The target was the prolyl oligopeptidase active site region of peptidase S9 from Indibacter alkaliphilus.

Target sequence: MDKLYTLSDPQIAPDGKSILVVVAKPDTLTNKFKSSIHQVDIATQSSQQLTFDRVSVSSPKWSPSGTQMAFIAADAEKKSQIFVLTMAGGEAKQITNSPTGVLVFSWRPDGKMIAFSQFDEVANKKK

Starting minibinder sequence: MLLVIVIDLETGEEVIFSVEREGDGFRFTPISGNKELEPFLVKSLEEFWKAIFENPEQKELVDQ

This is the structural model for those sequences.
């Protein structure tokens, strides 16, 4: 079987019953990888795709309660931003608007806040 | 210059820190959002969240 999928960034859920994984697949039309985040049930090994219609996604992290997942994906200007998906259903929401792109992030332990890093937008500003 | 931003997912409010390496840790200096929080030094993510988490209610309405 000739599969070109890669799996990375496994994230065990707070309840220990499932894992988020990044699945990367080559796109034969663009010669680039496309990636999506999937949830895998540990006991049954069944999986479900959580992100759709994106060129790439990365850095999935469960909220501390396991009710949400945050991840990095490009916005319309191709800058990395954080999106949050409610696991019960719905569309992922973009929560950051970094002009230089989000580097890394972490959930606050109570799940109500996210800390993230970016570079300052200093160079080439006219003011 | 490296920034760390803390965003409240319900309100969208942000607190912004500048971050500089200092010794074997990192000094966080508030530059927007929480004007009463003093600069602090942390060596780990756990220490960072403790510093922020224990201070969220520091800002109270004291008088009109």
């Amino acid at each position: 079987m000739d599969k070109l999928y890669t799996l990375s960034d496994p994230q065990i859920a707070p309840d220990g019953k499932s894992i988020l994984v990044v699945v990367a697949k080559p796109d034969t039309l663009t010669n680039k990888f496309k990636s999506s985040i999937h949830q895998v049930d540990i006991a049954t090994q069944s999986s479900q795709q959580l992100t759709f219609d994106r060129v790439s996604v990365s850095s999935p992290k469960w909220s501390p309660s396991g009710t949400q997942m945050a991840f990095i994906a490009a916005d319309a200007e191709k800058k990395s931003q954080i999106f949050v998906l409610t696991m019960a259903g719905g569309e992922a929401k973009q929560i950051t608007n970094s002009p230089t792109g989000v580097l890394v992030f972490s959930w606050r332990p109570d799940g109500k806040m996210i800390a993230f890093s970016q570079f300052d937008e200093v160079a080439n500003k006219k003011k | 210059m490296l920034l760390v931003i803390v965003i409240d997912l319900e309100t969208g409010e942000e607190v912004i820190f500048s971050v500089e390496r200092e010794g074997d840790g990192f000094r966080f200096t508030p530059i927007s959002g929480n004007k009463e929080l003093e600069p602090f030094l942390v060596k780990s993510l756990e220490e960072f969240w403790k510093a922020i988490f224990e201070n969220p209610e520091q800002k109270e309405l004291v008088d009109q």

All structures and binding outcomes described here were predicted by computation, and none was measured in an assay.

## Trial 1: D8Y/L9G

Predicted binding by the D8Y/L9G variant trailed far behind that of the starting design, which remained the baseline. In the loop after the binder's first strand, Leu9 had nestled against target Ile95, Trp107, Lys112 and Ile114 and formed a backbone hydrogen bond with Lys112. Glycine, which has no side chain, only grazed Lys112, and the hydrogen bond disappeared. Binder Tyr8 lay against target Met113, as Asp8 had. Losing the leucine's hydrophobic anchor was the likelier cause, although the swaps were not separated.

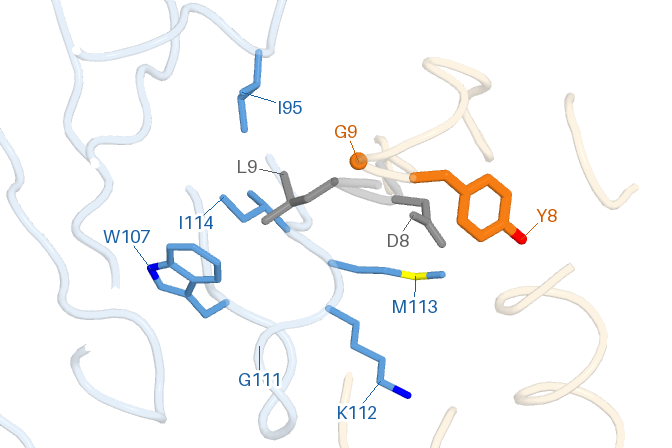
D8Y/L9G near target Ile95, Trp107, Lys112, Met113 and Ile114, with old side chains in gray, new ones in orange and target residues in blue. Dashes in these pictures mark polar contacts in a single prediction; the discussion ignores those that don't recur across predictions.

## Trial 2: W49Q/F53N

The W49Q/F53N variant's modelled affinity was lower than the baseline's. On the binder's first helix, Trp49 had hydrogen-bonded to target Ser106 and the Trp107 backbone while covering Trp107, Arg108, Pro109, Ile114 and Ala115. Binder Phe53 had rested on target Arg108 and Asp110. Neither polar replacement held a lasting contact, and the binder shifted, losing the contact between its Phe48 and target Ala115. Small amides probably could not replace so much nonpolar surface.

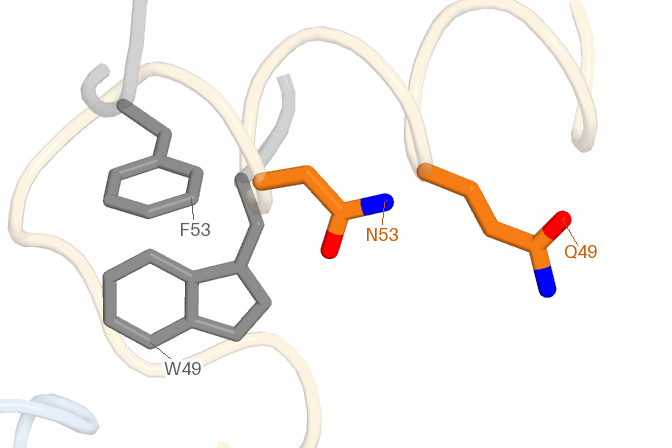
W49Q/F53N, with the old binder superimposed on the new pose and no target residue close enough to draw.

## Trial 3: V4L/L9V

V4L/L9V left the design an equally good binder by prediction, and the baseline stood. In the binder's first strand, Leu4 reached target Ala115, which Val4 had only brushed. Binder Val9 kept the backbone bond to target Lys112 and the packing against Trp107 and Ile114, while trading Ile95 for Val84 and Met113. Together with the glycine result, this suggested that position 9 needed a hydrophobic side chain but allowed some latitude in size.

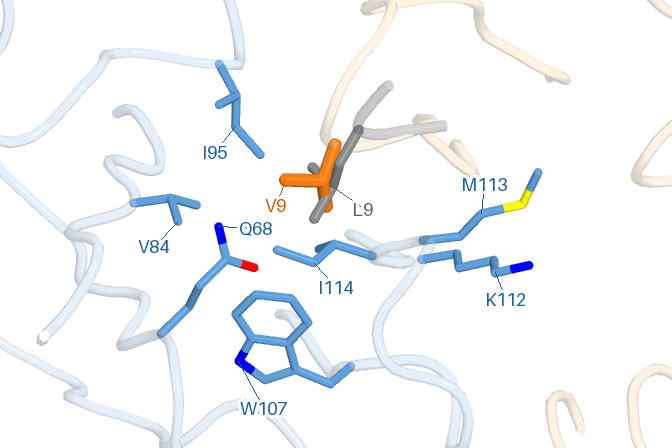
L9V among target Val84, Ile95, Trp107, Lys112, Met113 and Ile114.

## Trial 4: F48L/F53Y

With F48L/F53Y, expected affinity stayed put, and neither swap was retained. Shrinking binder Phe48 to leucine nearly removed its contact with target Ala115, although binder Leu45, on the same helix, gained contacts with Ala115 and Val104. Binder Tyr53 hydrogen-bonded to target Arg108 and lay against Arg108 and Pro109. The gains and losses may have cancelled, or each may have mattered little.

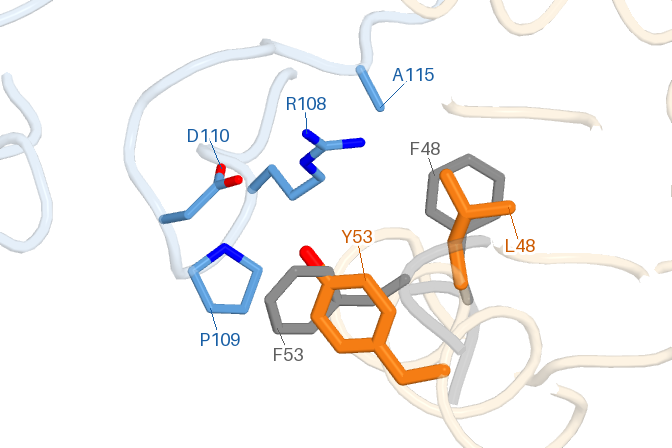
F48L/F53Y beside target Arg108, Pro109, Asp110 and Ala115, with the old binder superimposed on the new pose.

## Trial 5: F53L

For F53L, predicted affinity went up, and this variant became the baseline. Where the binder's phenylalanine had met the charged target residues Arg108 and Asp110, leucine sat on Pro109, a more natural partner for an aliphatic side chain. Binder Leu45 gained packing against target Val104 and Ala115, and binder Trp49 now hydrogen-bonded to the backbone of target Ser106. The smaller residue may have let the helix seat better. Because the tyrosine variant had also reached Pro109 and Val104 without benefit, those contacts alone did not explain the gain.

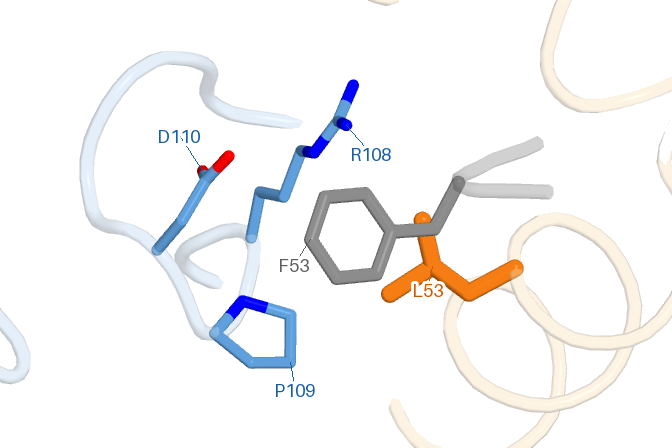
F53L beside target Arg108, Pro109 and Asp110.

## Trial 6: V4F/W49D

Computed binding by the V4F/W49D variant fell far short of the baseline's. Binder Asp49 kept none of the tryptophan's packing or its hydrogen bonds to the backbone of target Ser106 and Trp107. The binder moved, and its Leu45 came away from target Val104, Phe105 and Ala115. Binder Phe4 touched target Ala115, whereas Val4 had touched Ser117. A short, charged side chain was probably a poor match for the surface that Trp49 had covered. As in trial 2, replacing the tryptophan coincided with a shifted pose, though again a second swap was present.

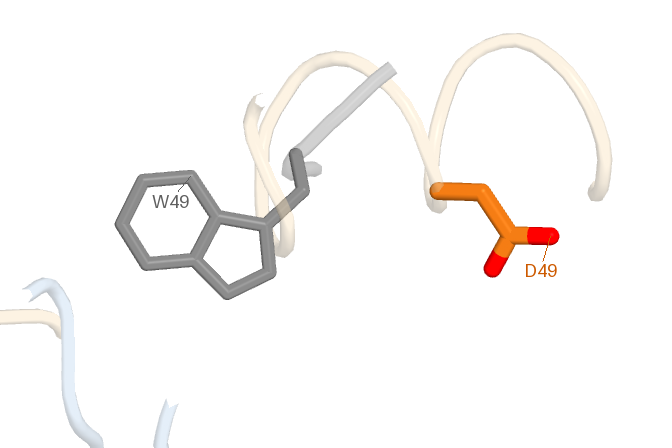
W49D, with the old binder superimposed on the new pose and no target residue near enough to show.

## Trial 7: L3K/I5T

The L3K/I5T variant's predicted affinity was about the same as the baseline's, so it was set aside. Both positions in the binder's first strand kept their backbone hydrogen bonds, residue 3 to target Gln118 and residue 5 to Phe116. Binder Lys3 formed a salt bridge with target Asp120, where leucine had simply packed. Binder Thr5 still lay against target Phe116 and added a hydrogen bond to Gln118. Such polar bonds compete with water, which may be why they brought no net gain.

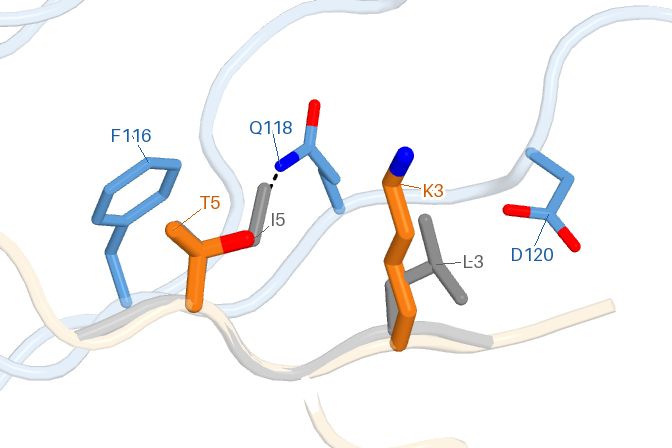
L3K/I5T alongside target Phe116, Gln118 and Asp120.

## Trial 8: L2F/E46K

L2F/E46K made the design a weaker binder in the model. Binder Phe2 rested on target Phe119, just as Leu2 had. On the helix, binder Glu46 had only skimmed target Ser106, and Lys46 made no persistent contact. Nearby, binder Leu45 lost its packing on target Ala115, and binder Trp49 its packing on Ser106. The charge reversal may have unsettled the helix, but the larger ring at position 2 could not be excluded as the cause.

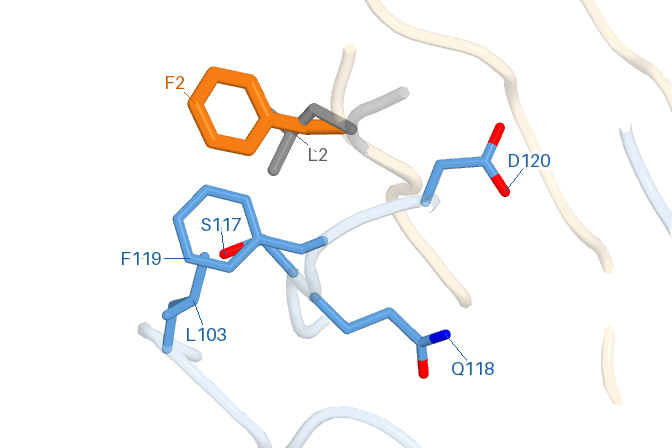
L2F near target Leu103, Gln118, Phe119 and Asp120.

## Trial 9: D8N/V62I

With D8N/V62I, expected affinity increased, and both swaps entered the baseline. Binder Asn8 lay against target Met113 as the aspartate had, but without a negative charge beside that nonpolar side chain. On the second helix, binder Val62 had packed against target Met113, whereas Ile62 only brushed Met113 and Arg108. Binder Leu53 gained contact with target Arg108. Removing the charge was a plausible benefit, but the contacts did not clearly explain the gain or assign it to either swap.

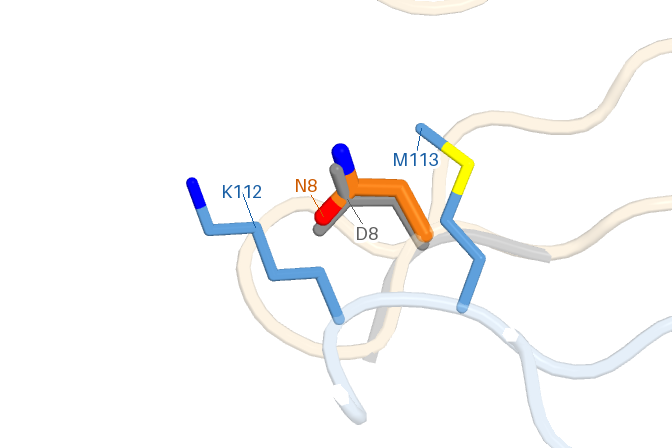
D8N beside target Lys112 and Met113.

## Trial 10: V6L/D63I

For V6L/D63I, computed affinity went down. Binder Val6 had spanned target Met113 and Ala115, while Leu6 kept only Ala115. On the binder's second helix, Asp63 had formed a salt bridge with target Arg108, which isoleucine could not replace. Binder Leu53 also lost its contact with Arg108. The missing charge pair was a reasonable suspect, as was a poorer fit of leucine in the strand.

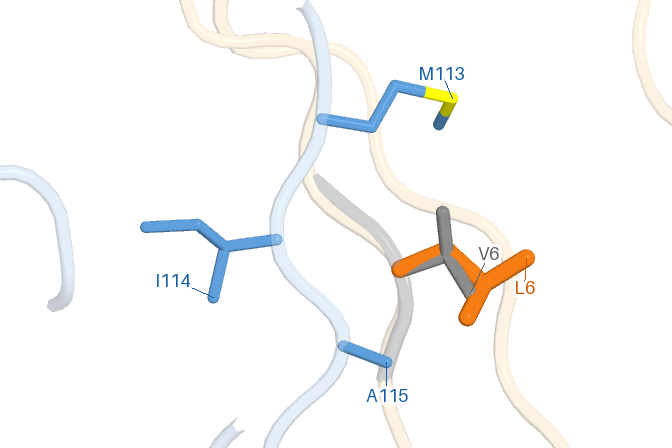
V6L against target Met113, Ile114 and Ala115.

## Trial 11: S32T

Predicted binding by the S32T variant trailed that of the baseline. Neither serine nor threonine in this binder loop made steady contact with the target. Binder Leu45 and Ile62 even gained packing, against target Ala115 and Met113 respectively, so the contacts did not explain the decline. The branched threonine may have suited the loop's shape less well.

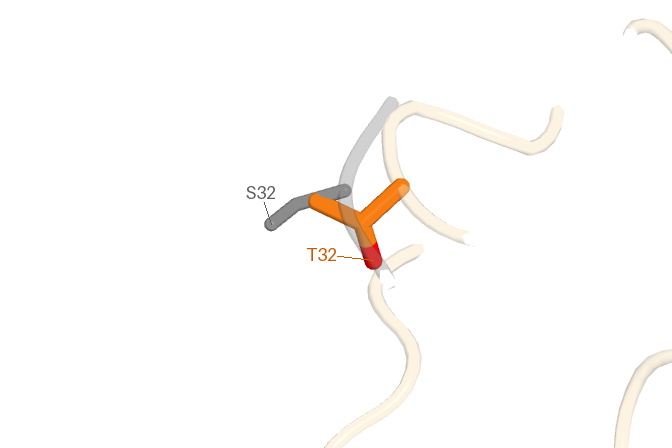
S32T, with no target residue close enough to draw.

## Trial 12: F28N/L41H

The F28N/L41H variant's modelled affinity was lower than the baseline's. These positions, in the binder's third and fourth strands, had no stable contact with the target before or after. Elsewhere, binder Val4 lost target Ser117 and binder Leu53 lost Arg108, while the gains seen in trial 11 recurred. Replacing hydrophobic residues with polar ones may have loosened the fold that supported the interface.

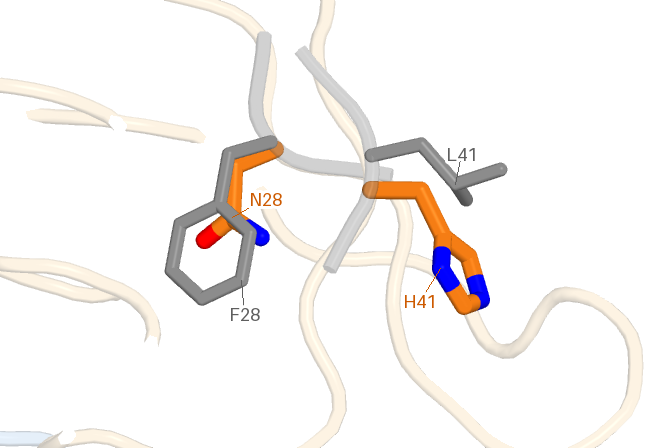
F28N/L41H, with no target residue near enough to show.

## Trial 13: I7Q/I62E

I7Q/I62E left the design a much weaker binder by prediction. In the binder's first strand, Ile7 had packed against the hydrophobic target residues Ile95, Ile114 and Phe116. Glutamine kept the backbone bond to Ile114 and added a hydrogen bond to the Ile95 backbone, but gave up that packing. Binder Glu62 formed a salt bridge with target Arg108 while binder Asp63 lost its own, so one charge pair merely replaced another. The vacated hydrophobic patch probably contributed to the loss, though the acid at position 62 may have done so too.

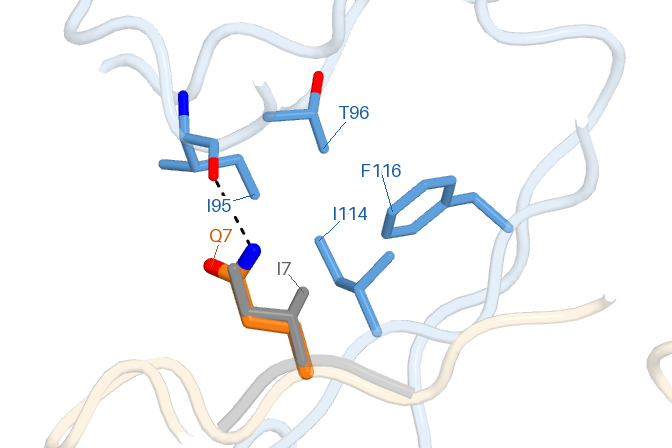
I7Q near target Ile95, Thr96, Ile114 and Phe116.

## Trial 14: A51F/Q58Y

With A51F/Q58Y, expected affinity rose, and the pair was carried into the baseline. Neither position, on the binder's first and second helices respectively, made lasting contact with the target before or after. However, binder Glu46 gained a hydrogen bond to target Ser106, binder Leu45 packed on Ala115 and binder Ile62 on Met113. Those packing gains had also appeared in variants that fared worse, so they were not a sufficient explanation. The aromatic side chains may have braced the helices, but neither was tested alone.

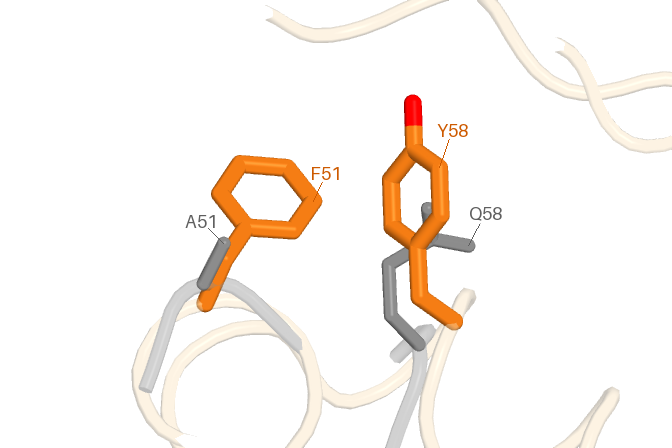
A51F/Q58Y, with no target residue close enough to draw.

## Trial 15: L2K

For L2K, predicted affinity was essentially flat, and the leucine stayed. Binder Lys2 preserved the contact with target Phe119 and also reached Leu103. Lysine's methylene chain can lie on a nonpolar surface while its charge remains in water, which probably allowed it to stand in for leucine near the end of the strand.

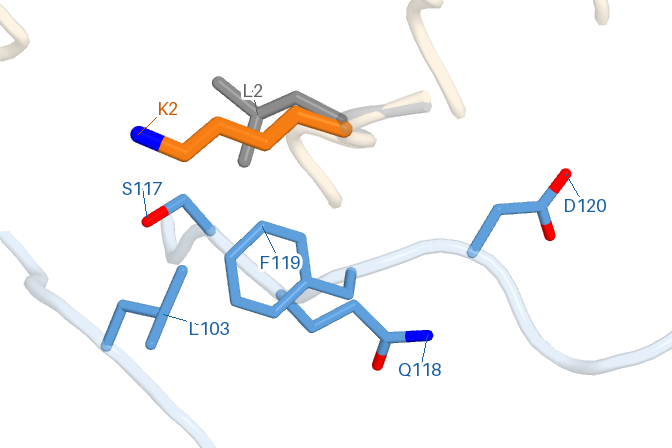
L2K beside target Leu103, Gln118, Phe119 and Asp120.

## Trial 16: V6A/I7R

Computed binding by the V6A/I7R variant resembled that of the baseline, which was retained. Binder Ala6 made only glancing contact with target Met113, Ile114 and Ala115. Binder Arg7 formed the same hydrogen bonds as Gln7 had, to the backbones of target Ile95 and Ile114, but it also packed against Ile95 and Phe116. Its longer aliphatic stem apparently covered the patch that glutamine had left open. This suggested that position 7 could carry a charge, provided that nonpolar contact survived.

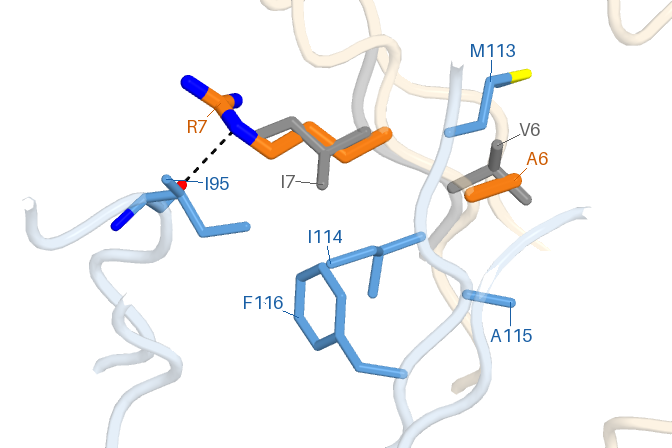
V6A/I7R near target Ile95, Met113, Ile114, Ala115 and Phe116.

## Trial 17: L3S/I5L

The L3S/I5L variant's predicted affinity was about level with the baseline's, and the swaps were not kept. Binder Ser3 exchanged packing on target Asp120 for hydrogen bonds to it, while binder Leu5 reproduced the isoleucine's contacts with target Phe116 and Gln118. Both backbone bonds to the target strand persisted. As in trial 7, these positions seemed to depend more on strand pairing than on a particular side chain.

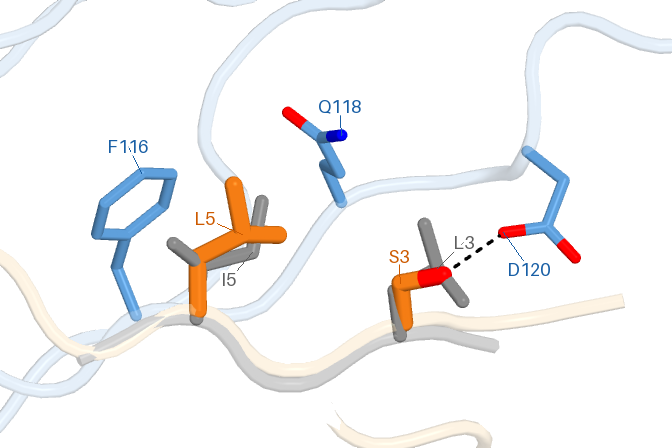
L3S/I5L alongside target Phe116, Gln118 and Asp120.

## The final design

The best design was that of trial 14, carrying D8N/A51F/F53L/Q58Y/V62I. It was predicted to bind far better than the starting design, and its interface was modelled with confidence.

Final sequence: MLLVIVINLETGEEVIFSVEREGDGFRFTPISGNKELEPFLVKSLEEFWKFILENPEYKELIDQ

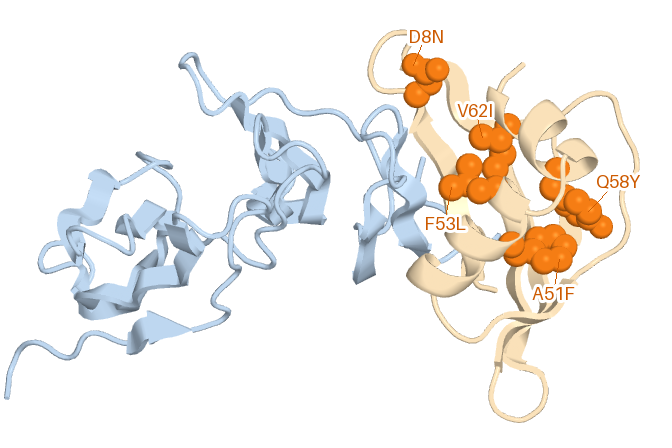
The whole final complex, with the target in pale blue, the binder in pale orange and side chains that differ from the start as orange spheres.

## What the predictions favored

The predictions favored a binder strand paired with the target's, with backbone hydrogen bonds from binder positions 1, 3, 5, 7 and 9 to target Asp120, Gln118, Phe116, Ile114 and Lys112 respectively. Position 9 suited leucine or valine, and position 7 a side chain able to cover target Ile95 and Phe116, such as isoleucine or arginine. Positions 2, 3 and 5 tolerated polar residues without gaining from them.

On the binder's first helix, the models favored Trp49, which combined broad packing with hydrogen bonds to the backbone of target Ser106 and Trp107. It was supported by Leu45 over target Val104 and Ala115, and by Leu53 on Pro109, the only improvement traced to a single swap. The best design also placed a neutral Asn8 and a nonpolar Ile62 by target Met113, paired Asp63 with target Arg108, and carried aromatic residues at 51 and 58, although their separate contributions were unresolved.

The changes to avoid, mostly inferred from paired swaps, were glycine at binder position 9, glutamine at 7, polar replacements for Trp49, a positive charge at 46 and removal of the acid at 63. Away from the interface, the predictions favored keeping the binder's Ser32 and its hydrophobic Phe28 and Leu41.